# Designing a minibinder for a rosid SKP1 domain

The target is the SKP1 component dimerisation domain-containing protein from rosids.

Target sequence: MKVDLDTISELILAANYLNLPGLLDLSCQTLADYIKDKTPEDVREIFKIQNDFTPEEEAAVRKENVWAFE

Starting binder sequence: MLKEIKKKFKEVKDFNNEEVYEFFKLLYLIDEIIRYLKKRIKKIKKSKFSSKEYRKYTILLTLFIPAFNFVEKKFFEEIKKLQ

In silico complex, binder last:
């Protein structure tokens, strides 16, 4: 399943809105495969998420996730 | 949600299962994105509200939350195979 990112996003939103669990699963798998080898920074750039937080604000987000490596 | 995932991963990490490890990393990645999106939305509400930015980040959240739930399902399905 090789589709561009805009198509994947539209499919997830449509499947969720229309309650189509088979399509939702397939579309989510495609998104997961697309991002699985990316860093959080890469993903933010791909989805055009603005990084206008201060270093302190960004550290607060990462601090909430540090539990995963304990 | 991640608490249960972390607990279960620690229980099976000695199996060195590549699929479980990859799903765990992916859950961590998606969770970080979701947390970042939630902080962006909170910041937008506290500042001069922009409906375009609010809509953008809420749409992204409705994209990544289903993705997280899907990967979580796969993570636990793979763990079940080890047990």
């Amino acid at each position: 399943m090789k589709v561009d990112l805009d198509t994947i996003s539209e499919l997830i939103l449509a499947a969720n809105y229309l309650n189509l669990p088979g399509l939702l699963d397939l579309s989510c798998q495609t998104l997961a495969d697309y991002i699985k080898d990316k860093t959080p920074e890469d993903v933010r750039e791909i989805f055009k998420i603005q990084n206008d937080f201060t270093p302190e604000e960004e550290a607060a987000v990462r601090k909430e996730n540090v539990w995963a490596f304990e | 949600m991640l608490k249960e995932i972390k607990k279960k991963f620690k229980e099976v990490k000695d199996f060195n299962n590549e699929e479980v490890y990859e799903f765990f990393k992916l859950l961590y990645l998606i969770d970080e994105i979701i947390r970042y999106l939630k902080k962006r939305i909170k910041k937008i509400k506290k500042s001069k509200f922009s409906s375009k930015e609010y809509r953008k980040y809420t749409i992204l959240l409705t994209l990544f939350i289903p993705a997280f739930n899907f990967v979580e399902k796969k993570f636990f399905e793979e763990i079940k195979k080890l047990q």

All structures and binding changes here are a computational model's predictions, and none is measured.

## Central contacts and their flanks

Problem: How does the starting binder respond to p.Lys10Met, p.Lys39Met and p.Arg40Glu together?

Solution: Predicted affinity is essentially unchanged, and the start remains the working design. In helix 2, Met39 keeps lysine's contact with target Phe53 and adds Glu57 and Val61. Glu40 also touches Phe53, but replaces a salt bridge to target Asp52 with a clash of like charges. These effects may cancel. Position 10, in helix 1, has no steady contact either way.

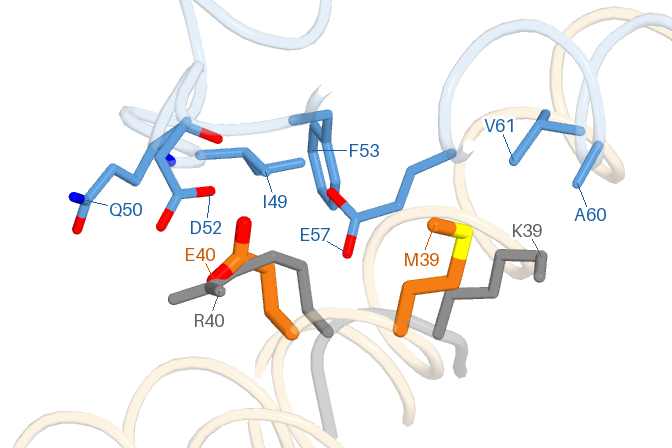
Swaps p.Lys39Met and p.Arg40Glu near target Asp52, Phe53, Glu57 and Val61, with old side chains gray, new ones orange and target residues blue. Dashes in these pictures mark polar contacts in a single prediction; the text goes by what most predictions agree on, which may be fewer bonds.

Problem: What follows from p.Phe64Met and p.Lys73Ala in helix 3?

Solution: Predicted affinity decreases, so neither swap is kept. Binder Phe64 normally rests against target Val43 and Phe47, while Lys73 pairs with target Asp25. The variant cannot be placed reliably, but losing the ring, the charge or both could explain the decline.

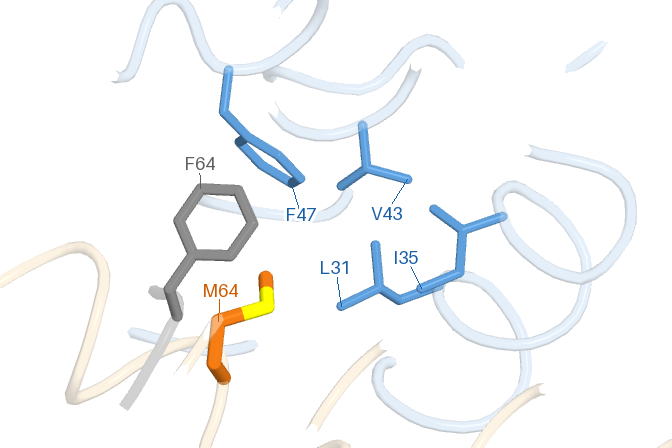
Swap p.Phe64Met beside target Val43 and Phe47.

Problem: Does combining p.Arg40Ala with p.Phe64Arg change the prediction?

Solution: The pair is predicted to be severely damaging and is dropped. No dependable binding arrangement emerges. Alanine cannot form the salt bridge to target Asp52, and arginine would bring a charge against nonpolar target Val43 and Phe47, a probably costly exchange.

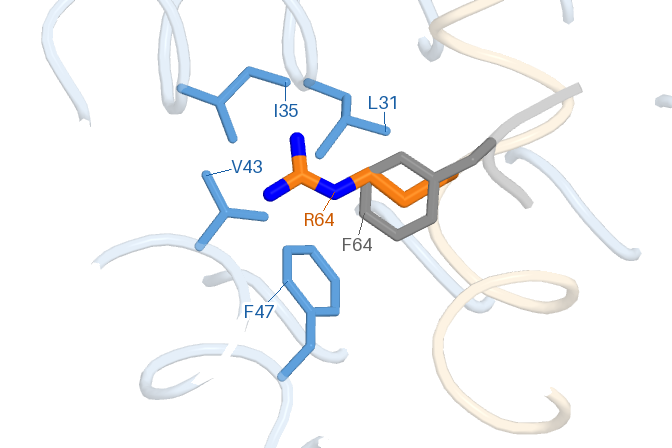
Swap p.Phe64Arg, laid onto the earlier design's pose, near target Val43 and Phe47.

Problem: How do p.Lys6Arg, p.Leu26Phe and p.Arg40Lys fare together?

Solution: The calculation strongly disfavors them, and the working design stands. Originally, binder Lys6 touches target Trp67 and Ala68, Leu26 meets target Ala32, Ile35 and Lys36, and Arg40 pairs with target Asp52. Phenylalanine may be too bulky at 26, but the variant's placement is too uncertain to single out a cause.

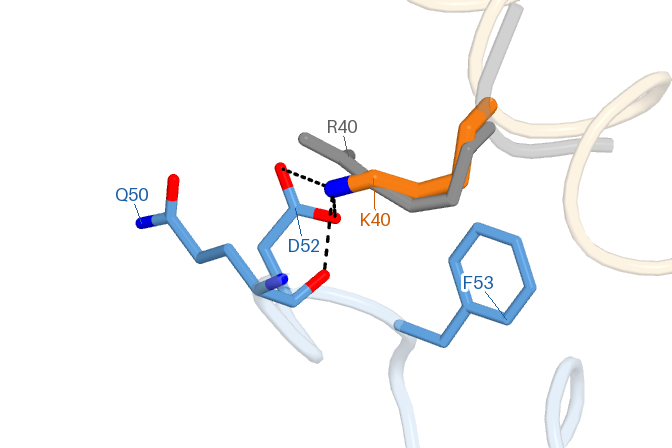
Swap p.Arg40Lys near target Gln50, Asp52 and Phe53.

Problem: What is the effect of p.Lys6Glu with p.Leu63Lys?

Solution: Predicted affinity decreases sharply, and the swaps are discarded. Binder Leu63, in helix 3, sits among target Ser9, Ile12, Leu31 and Phe47, a mostly nonpolar pocket likely to resist a charge. The charge reversal beside target Trp67 may also contribute; no trustworthy complex is available to tell.

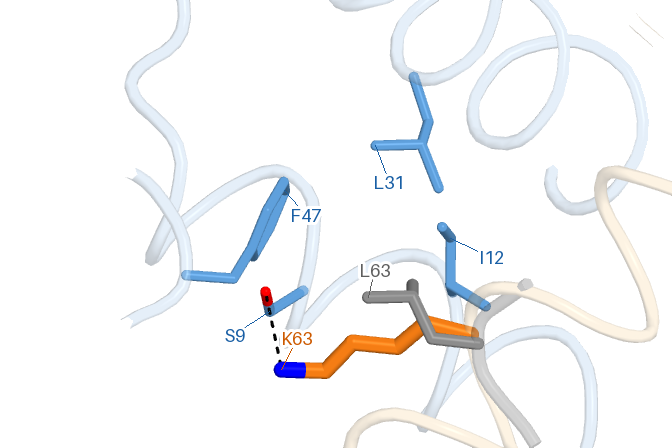
Swap p.Leu63Lys among target Ser9, Ile12, Leu31 and Phe47.

## The target loop around Gln50

Problem: What happens with p.Arg40Met and p.Lys43Leu in helix 2?

Solution: This design is expected to reduce affinity greatly and is set aside. Binder Arg40 pairs with the side chain of target Asp52, and Lys43 hydrogen-bonds to its backbone. Nonpolar replacements can do neither, which may be why the variant finds no convincing position.

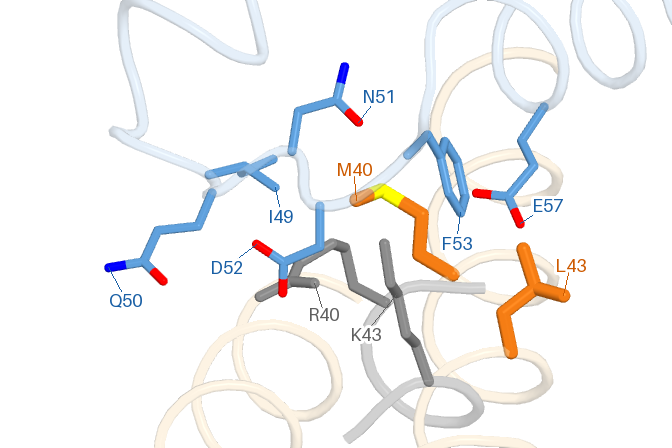
Swaps p.Arg40Met and p.Lys43Leu near target Asp52 and Phe53.

Problem: How does helix 3 respond to p.Lys56Pro and p.Tyr57Phe?

Solution: The predicted effect is strongly negative, so the start is retained. Binder Lys56 hydrogen-bonds to the backbone of target Lys48, while Tyr57 touches target Ile49 and bonds to the Gln50 backbone. The variant's geometry is unresolved, but both new side chains lack hydrogen-bonding groups, and proline could distort the helix.

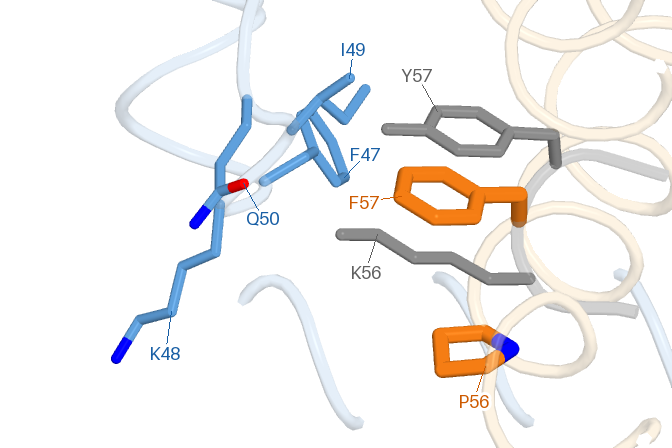
Swaps p.Tyr57Phe and p.Lys56Pro along target Lys48, Ile49 and Gln50.

## The target's helices and C-terminal stretch

Problem: What do p.Leu26Asn and p.Pro66Asn do?

Solution: Predicted affinity increases, and this becomes the working design. In helix 2, Asn26 gives up leucine's contact with target Ile35, keeps Lys36 and hydrogen-bonds to the Ala32 backbone. In helix 3, Asn66 retains target Ile12 and adds Leu24. Nearby, binder Thr62 and Leu63 gain target Leu13, although Leu63 loses Leu31 and Phe47. The new hydrogen bond or the removal of a helical proline could be responsible.

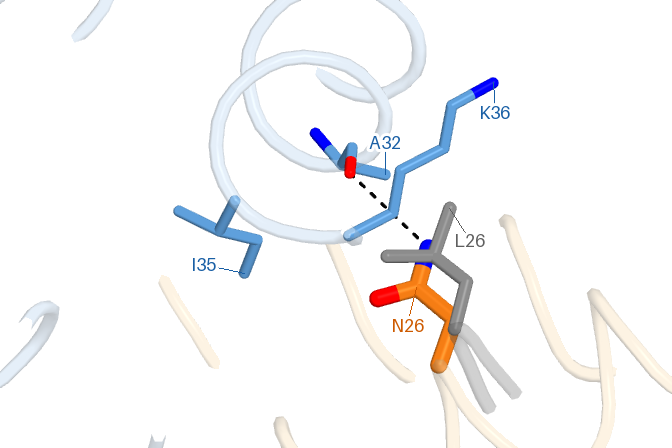
Swap p.Leu26Asn beside target Ala32, Ile35 and Lys36.

Problem: How does the working design take p.Arg35Leu and p.Ile59Asn?

Solution: The calculation favors the pair, and both carry forward. In helix 2, Arg35 touches target Val61 and forms a salt bridge with Glu64; Leu35 merely rests against Glu64. In helix 3, position 59 contacts target Leu13 either way. These changes do not explain the gain. Shifts elsewhere might: binder Tyr28 and Tyr36 gain hydrogen bonds to the backbone of target Val66 and Gln50, respectively, though other contacts disappear.

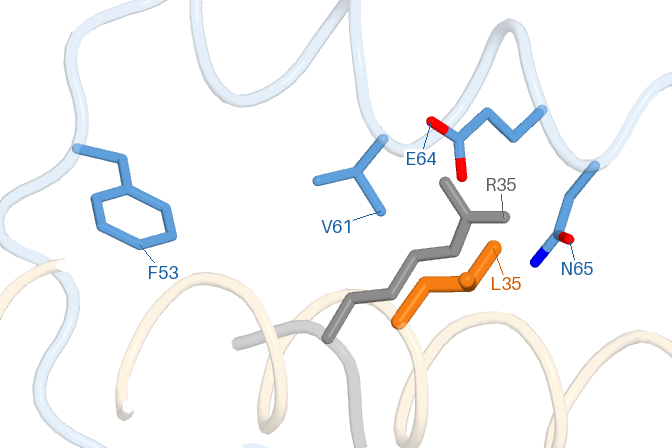
Swap p.Arg35Leu near target Val61 and Glu64.

Problem: What comes of p.Leu2Gln and p.Tyr28Ile?

Solution: They are expected to enhance affinity and join the working design. Near the binder's N-terminus, Leu2 only grazes target Asn65, and Gln2 has no lasting contact. In helix 2, Ile28 keeps target Asn65 and gains Phe69, giving up tyrosine's contact with Ala68 and bond to Val66. Binder Lys13 now hydrogen-bonds to the target Trp67 backbone, and Leu35 meets target Phe53 and Val61. A compact residue at 28 may let the target's tail settle better.

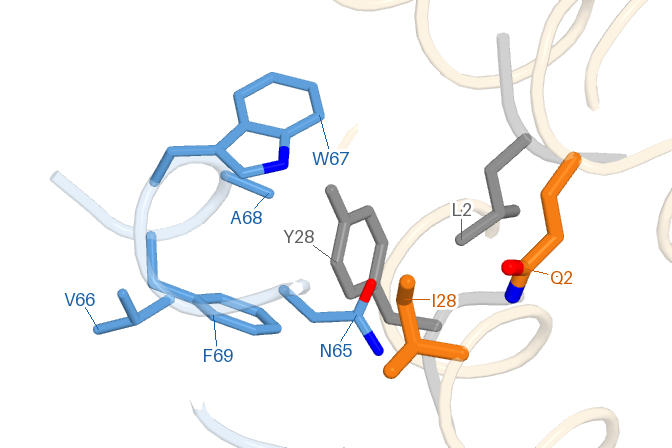
Swaps p.Tyr28Ile and p.Leu2Gln near target Asn65, Trp67 and Phe69.

Problem: What if those positions in helix 2 change again, through p.Asn26Asp and p.Ile28Met?

Solution: Predicted affinity decreases, so Asn26 and Ile28 stay. Asp26 forms a salt bridge with target Lys36 but loses the bond to Ala32. Met28 keeps target Phe69, reaches Trp67 and bonds to Asn65 through its own backbone. Binder Lys10 and Lys13 lose Trp67, however, suggesting that the tail shifts unfavorably.

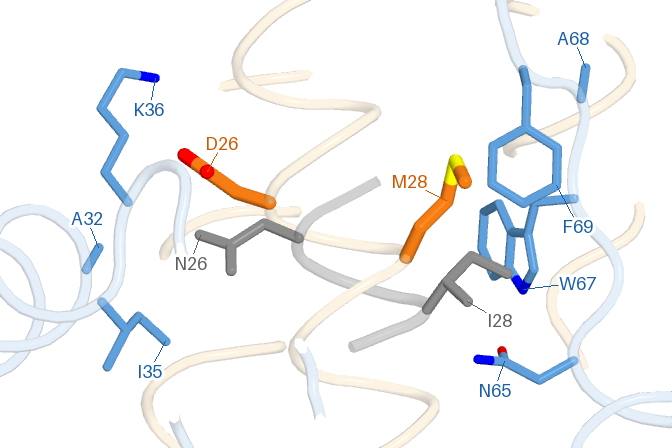
Swaps p.Ile28Met and p.Asn26Asp near target Ala32, Lys36, Asn65 and Trp67.

Problem: How are p.Glu32Asp and p.Leu37Phe received in helix 2?

Solution: The predicted effect is large and negative, and neither is adopted. Binder Glu32 touches target Pro40 and Val61 and pairs with Arg62. The shorter Asp32 keeps only Pro40 of these and hydrogen-bonds to target Asn65. Phe37 contacts target Ile49 just as leucine does. The missing salt bridge may matter, as may binder Lys10 and Lys13 losing target Trp67.

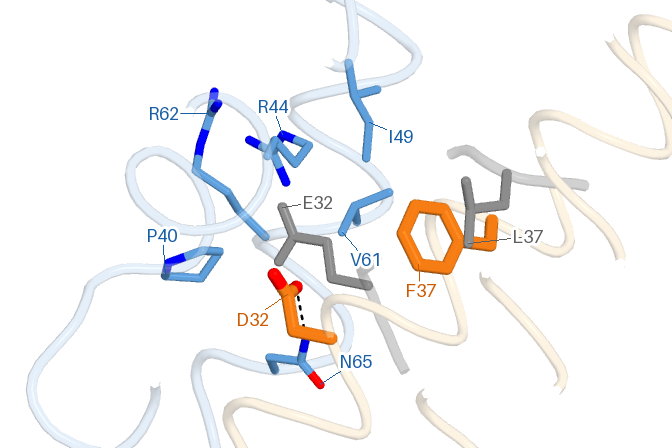
Swaps p.Glu32Asp and p.Leu37Phe near target Pro40, Ile49, Arg62 and Asn65.

## The patch around target Ile12

Problem: What results from p.Lys25Met, p.Lys56Arg and p.Leu63Ile?

Solution: The trio is predicted to be advantageous and becomes the working design. In helix 2, Met25 adds target Ala68 to the existing Phe69 contact. Arg56 hydrogen-bonds to the backbone of target Phe47 as well as Lys48. Ile63 keeps target Ser9 and Ile12, trading Leu31 and Phe47 for Leu13. Better nonpolar packing and arginine's extra hydrogen-bond donors are both plausible contributors.

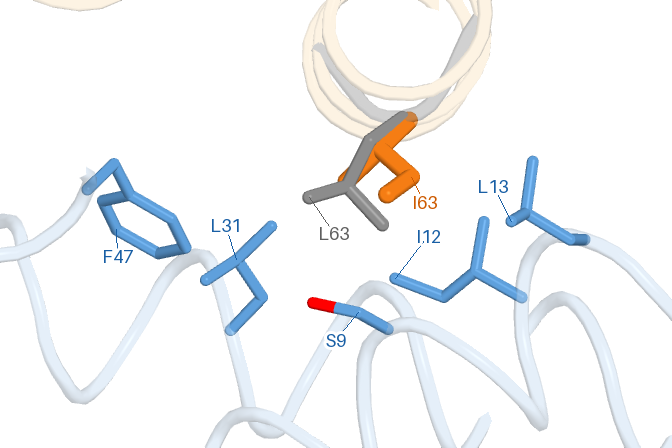
Swap p.Leu63Ile among target Ser9, Ile12, Leu13, Leu31 and Phe47.

Problem: How does p.Arg40Glu fare alongside p.Ile63Val?

Solution: The calculation disfavors this design, and it is not kept. Glu40 again puts a negative charge beside target Asp52 in place of a salt bridge, this time without the possible compensation from Met39. Val63 touches the same target residues as isoleucine but may fill the space less fully.

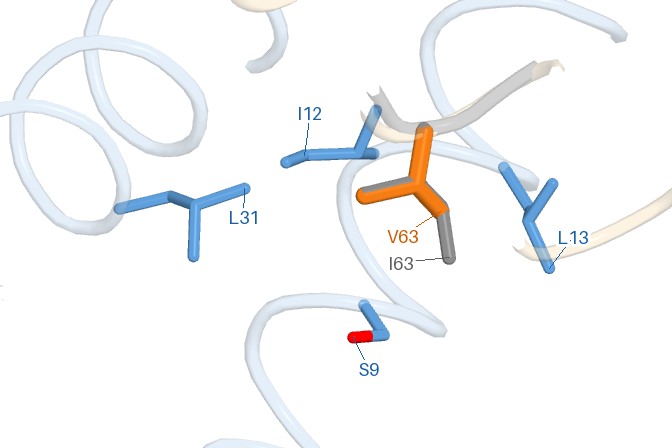
Swap p.Ile63Val beside target Ser9, Ile12 and Leu13.

Problem: What is predicted for p.Ile30Ala with p.Asn66Leu?

Solution: The pair is expected to reduce affinity, leaving the working design unchanged. In helix 2, Ala30 is too short to maintain isoleucine's contact with target Ile35. Binder Asn66 by now hydrogen-bonds to target Asn16 and touches Leu24, whereas Leu66 lies against Ile12 and Asn16 without that bond. Either loss could account for the decline.

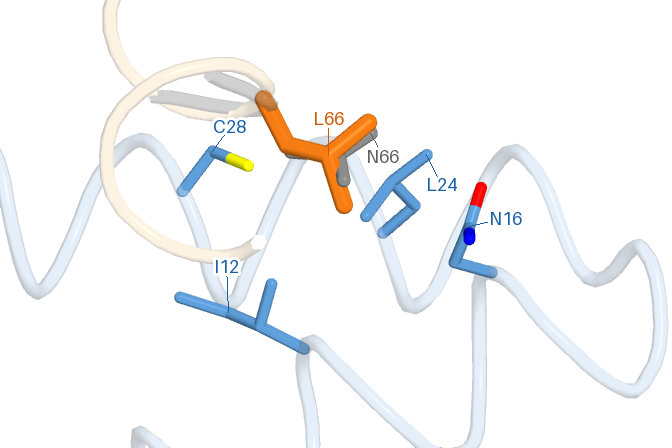
Swap p.Asn66Leu near target Ile12, Asn16 and Leu24.

## Around target Trp67

Problem: What do p.Lys13Phe and p.Ile28His bring?

Solution: The predicted effect is negative, and both are dropped. In helix 1, Phe13 loses lysine's hydrogen bond to the target Trp67 backbone and finds no stable partner. His28 bonds to target Asn65 and touches Trp67, but that tryptophan leaves binder Phe9 and Lys10 for Gln2, Ile5 and Leu27. As with Met28, the rearranged tail appears less favorable.

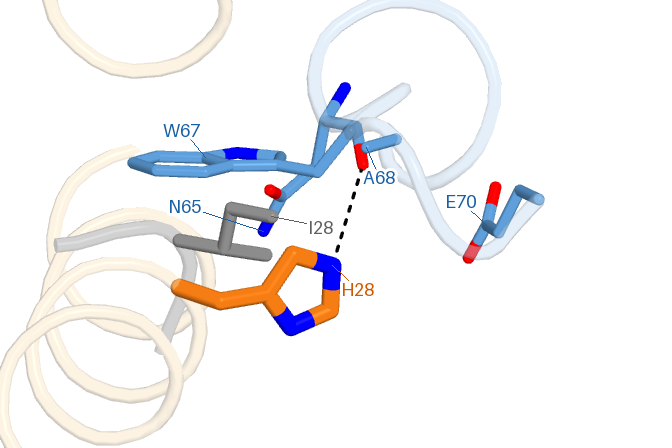
Swap p.Ile28His near target Asn65 and Trp67.

Problem: Both p.Lys13Arg and p.Arg40Lys preserve charge, so what is their effect?

Solution: Predicted affinity decreases, and the earlier residues remain. Lys40 keeps the salt bridge to target Asp52, bonds to the Gln50 backbone and touches Phe53. Arg13, however, makes no consistent contact, and target Trp67 again leaves binder Phe9 and Lys10. This points toward position 13, without isolating it.

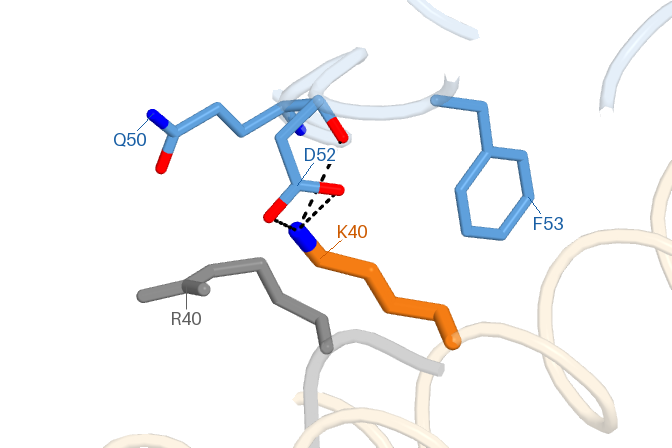
Swap p.Arg40Lys beside target Gln50, Asp52 and Phe53.

Problem: What happens when p.Phe9Ile accompanies p.Glu32Asp?

Solution: The combination is predicted to be damaging and is not adopted. In helix 1, Ile9 loses phenylalanine's contact with target Trp67, and binder Lys10 and Lys13 lose it too. Asp32 keeps target Pro40, releases Val61 and Arg62, and instead pairs with Arg44 and bonds to Asn65. These new polar contacts apparently fail to offset the losses.

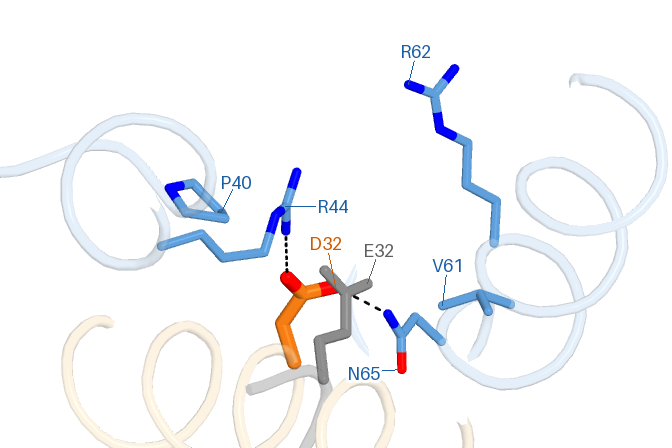
Swap p.Glu32Asp among target Pro40, Arg44, Arg62 and Asn65.

## What the target wants

The best design overall is the one completed by p.Lys25Met, p.Lys56Arg and p.Leu63Ile. It also carries p.Leu2Gln, p.Leu26Asn, p.Tyr28Ile, p.Arg35Leu, p.Ile59Asn and p.Pro66Asn. Its interface is confidently modelled, and its predicted affinity is far above that of the start.

Final binder sequence: MQKEIKKKFKEVKDFNNEEVYEFFMNLILIDEIILYLKKRIKKIKKSKFSSKEYRRYTNLLTIFINAFNFVEKKFFEEIKKLQ

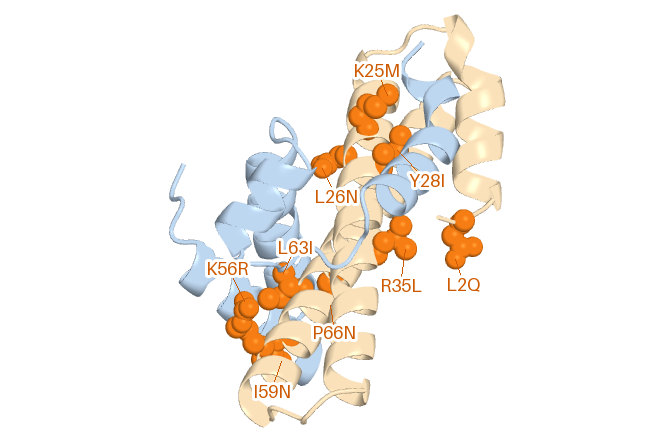
The final complex, with the target pale blue, the binder pale orange and side chains that differ from the start as orange spheres.

Because every design combines swaps, preferences at single positions are inferences. The predictions favor a nonpolar center: binder Leu29, Ile30, Ile33, Leu37, Leu60 and Phe64 cover target Ile35, Pro40, Val43, Phe47 and Ile49. Binder Ile63 suits the patch around target Ile12, and Phe70 lies against target Cys28.

Around that center, they favor well-placed polar groups. Binder Arg40 and Lys43 pair with target Asp52, Lys73 with target Asp25, and Glu32 with target Arg62. Binder Tyr36 bonds to target Arg44, Glu58 and Arg62. Arg56 and Tyr57 on the binder hold the backbone from target Phe47 to Gln50, while neutral Asn26 and Asn66 bond to target Ala32 and Asn16.

At the target's tail, the predictions favor binder Lys6, Phe9, Lys10, Lys13 and Phe24 around Trp67, nonpolar Met25 against Ala68 and Phe69, and compact Ile28 beside Asn65.

They disfavor designs that put charges at binder positions 63 or 64, introduce proline at 56, shorten Glu32 or Ile30, strip the positive charges facing target Asp52, or draw target Trp67 away from binder residues 9, 10 and 13.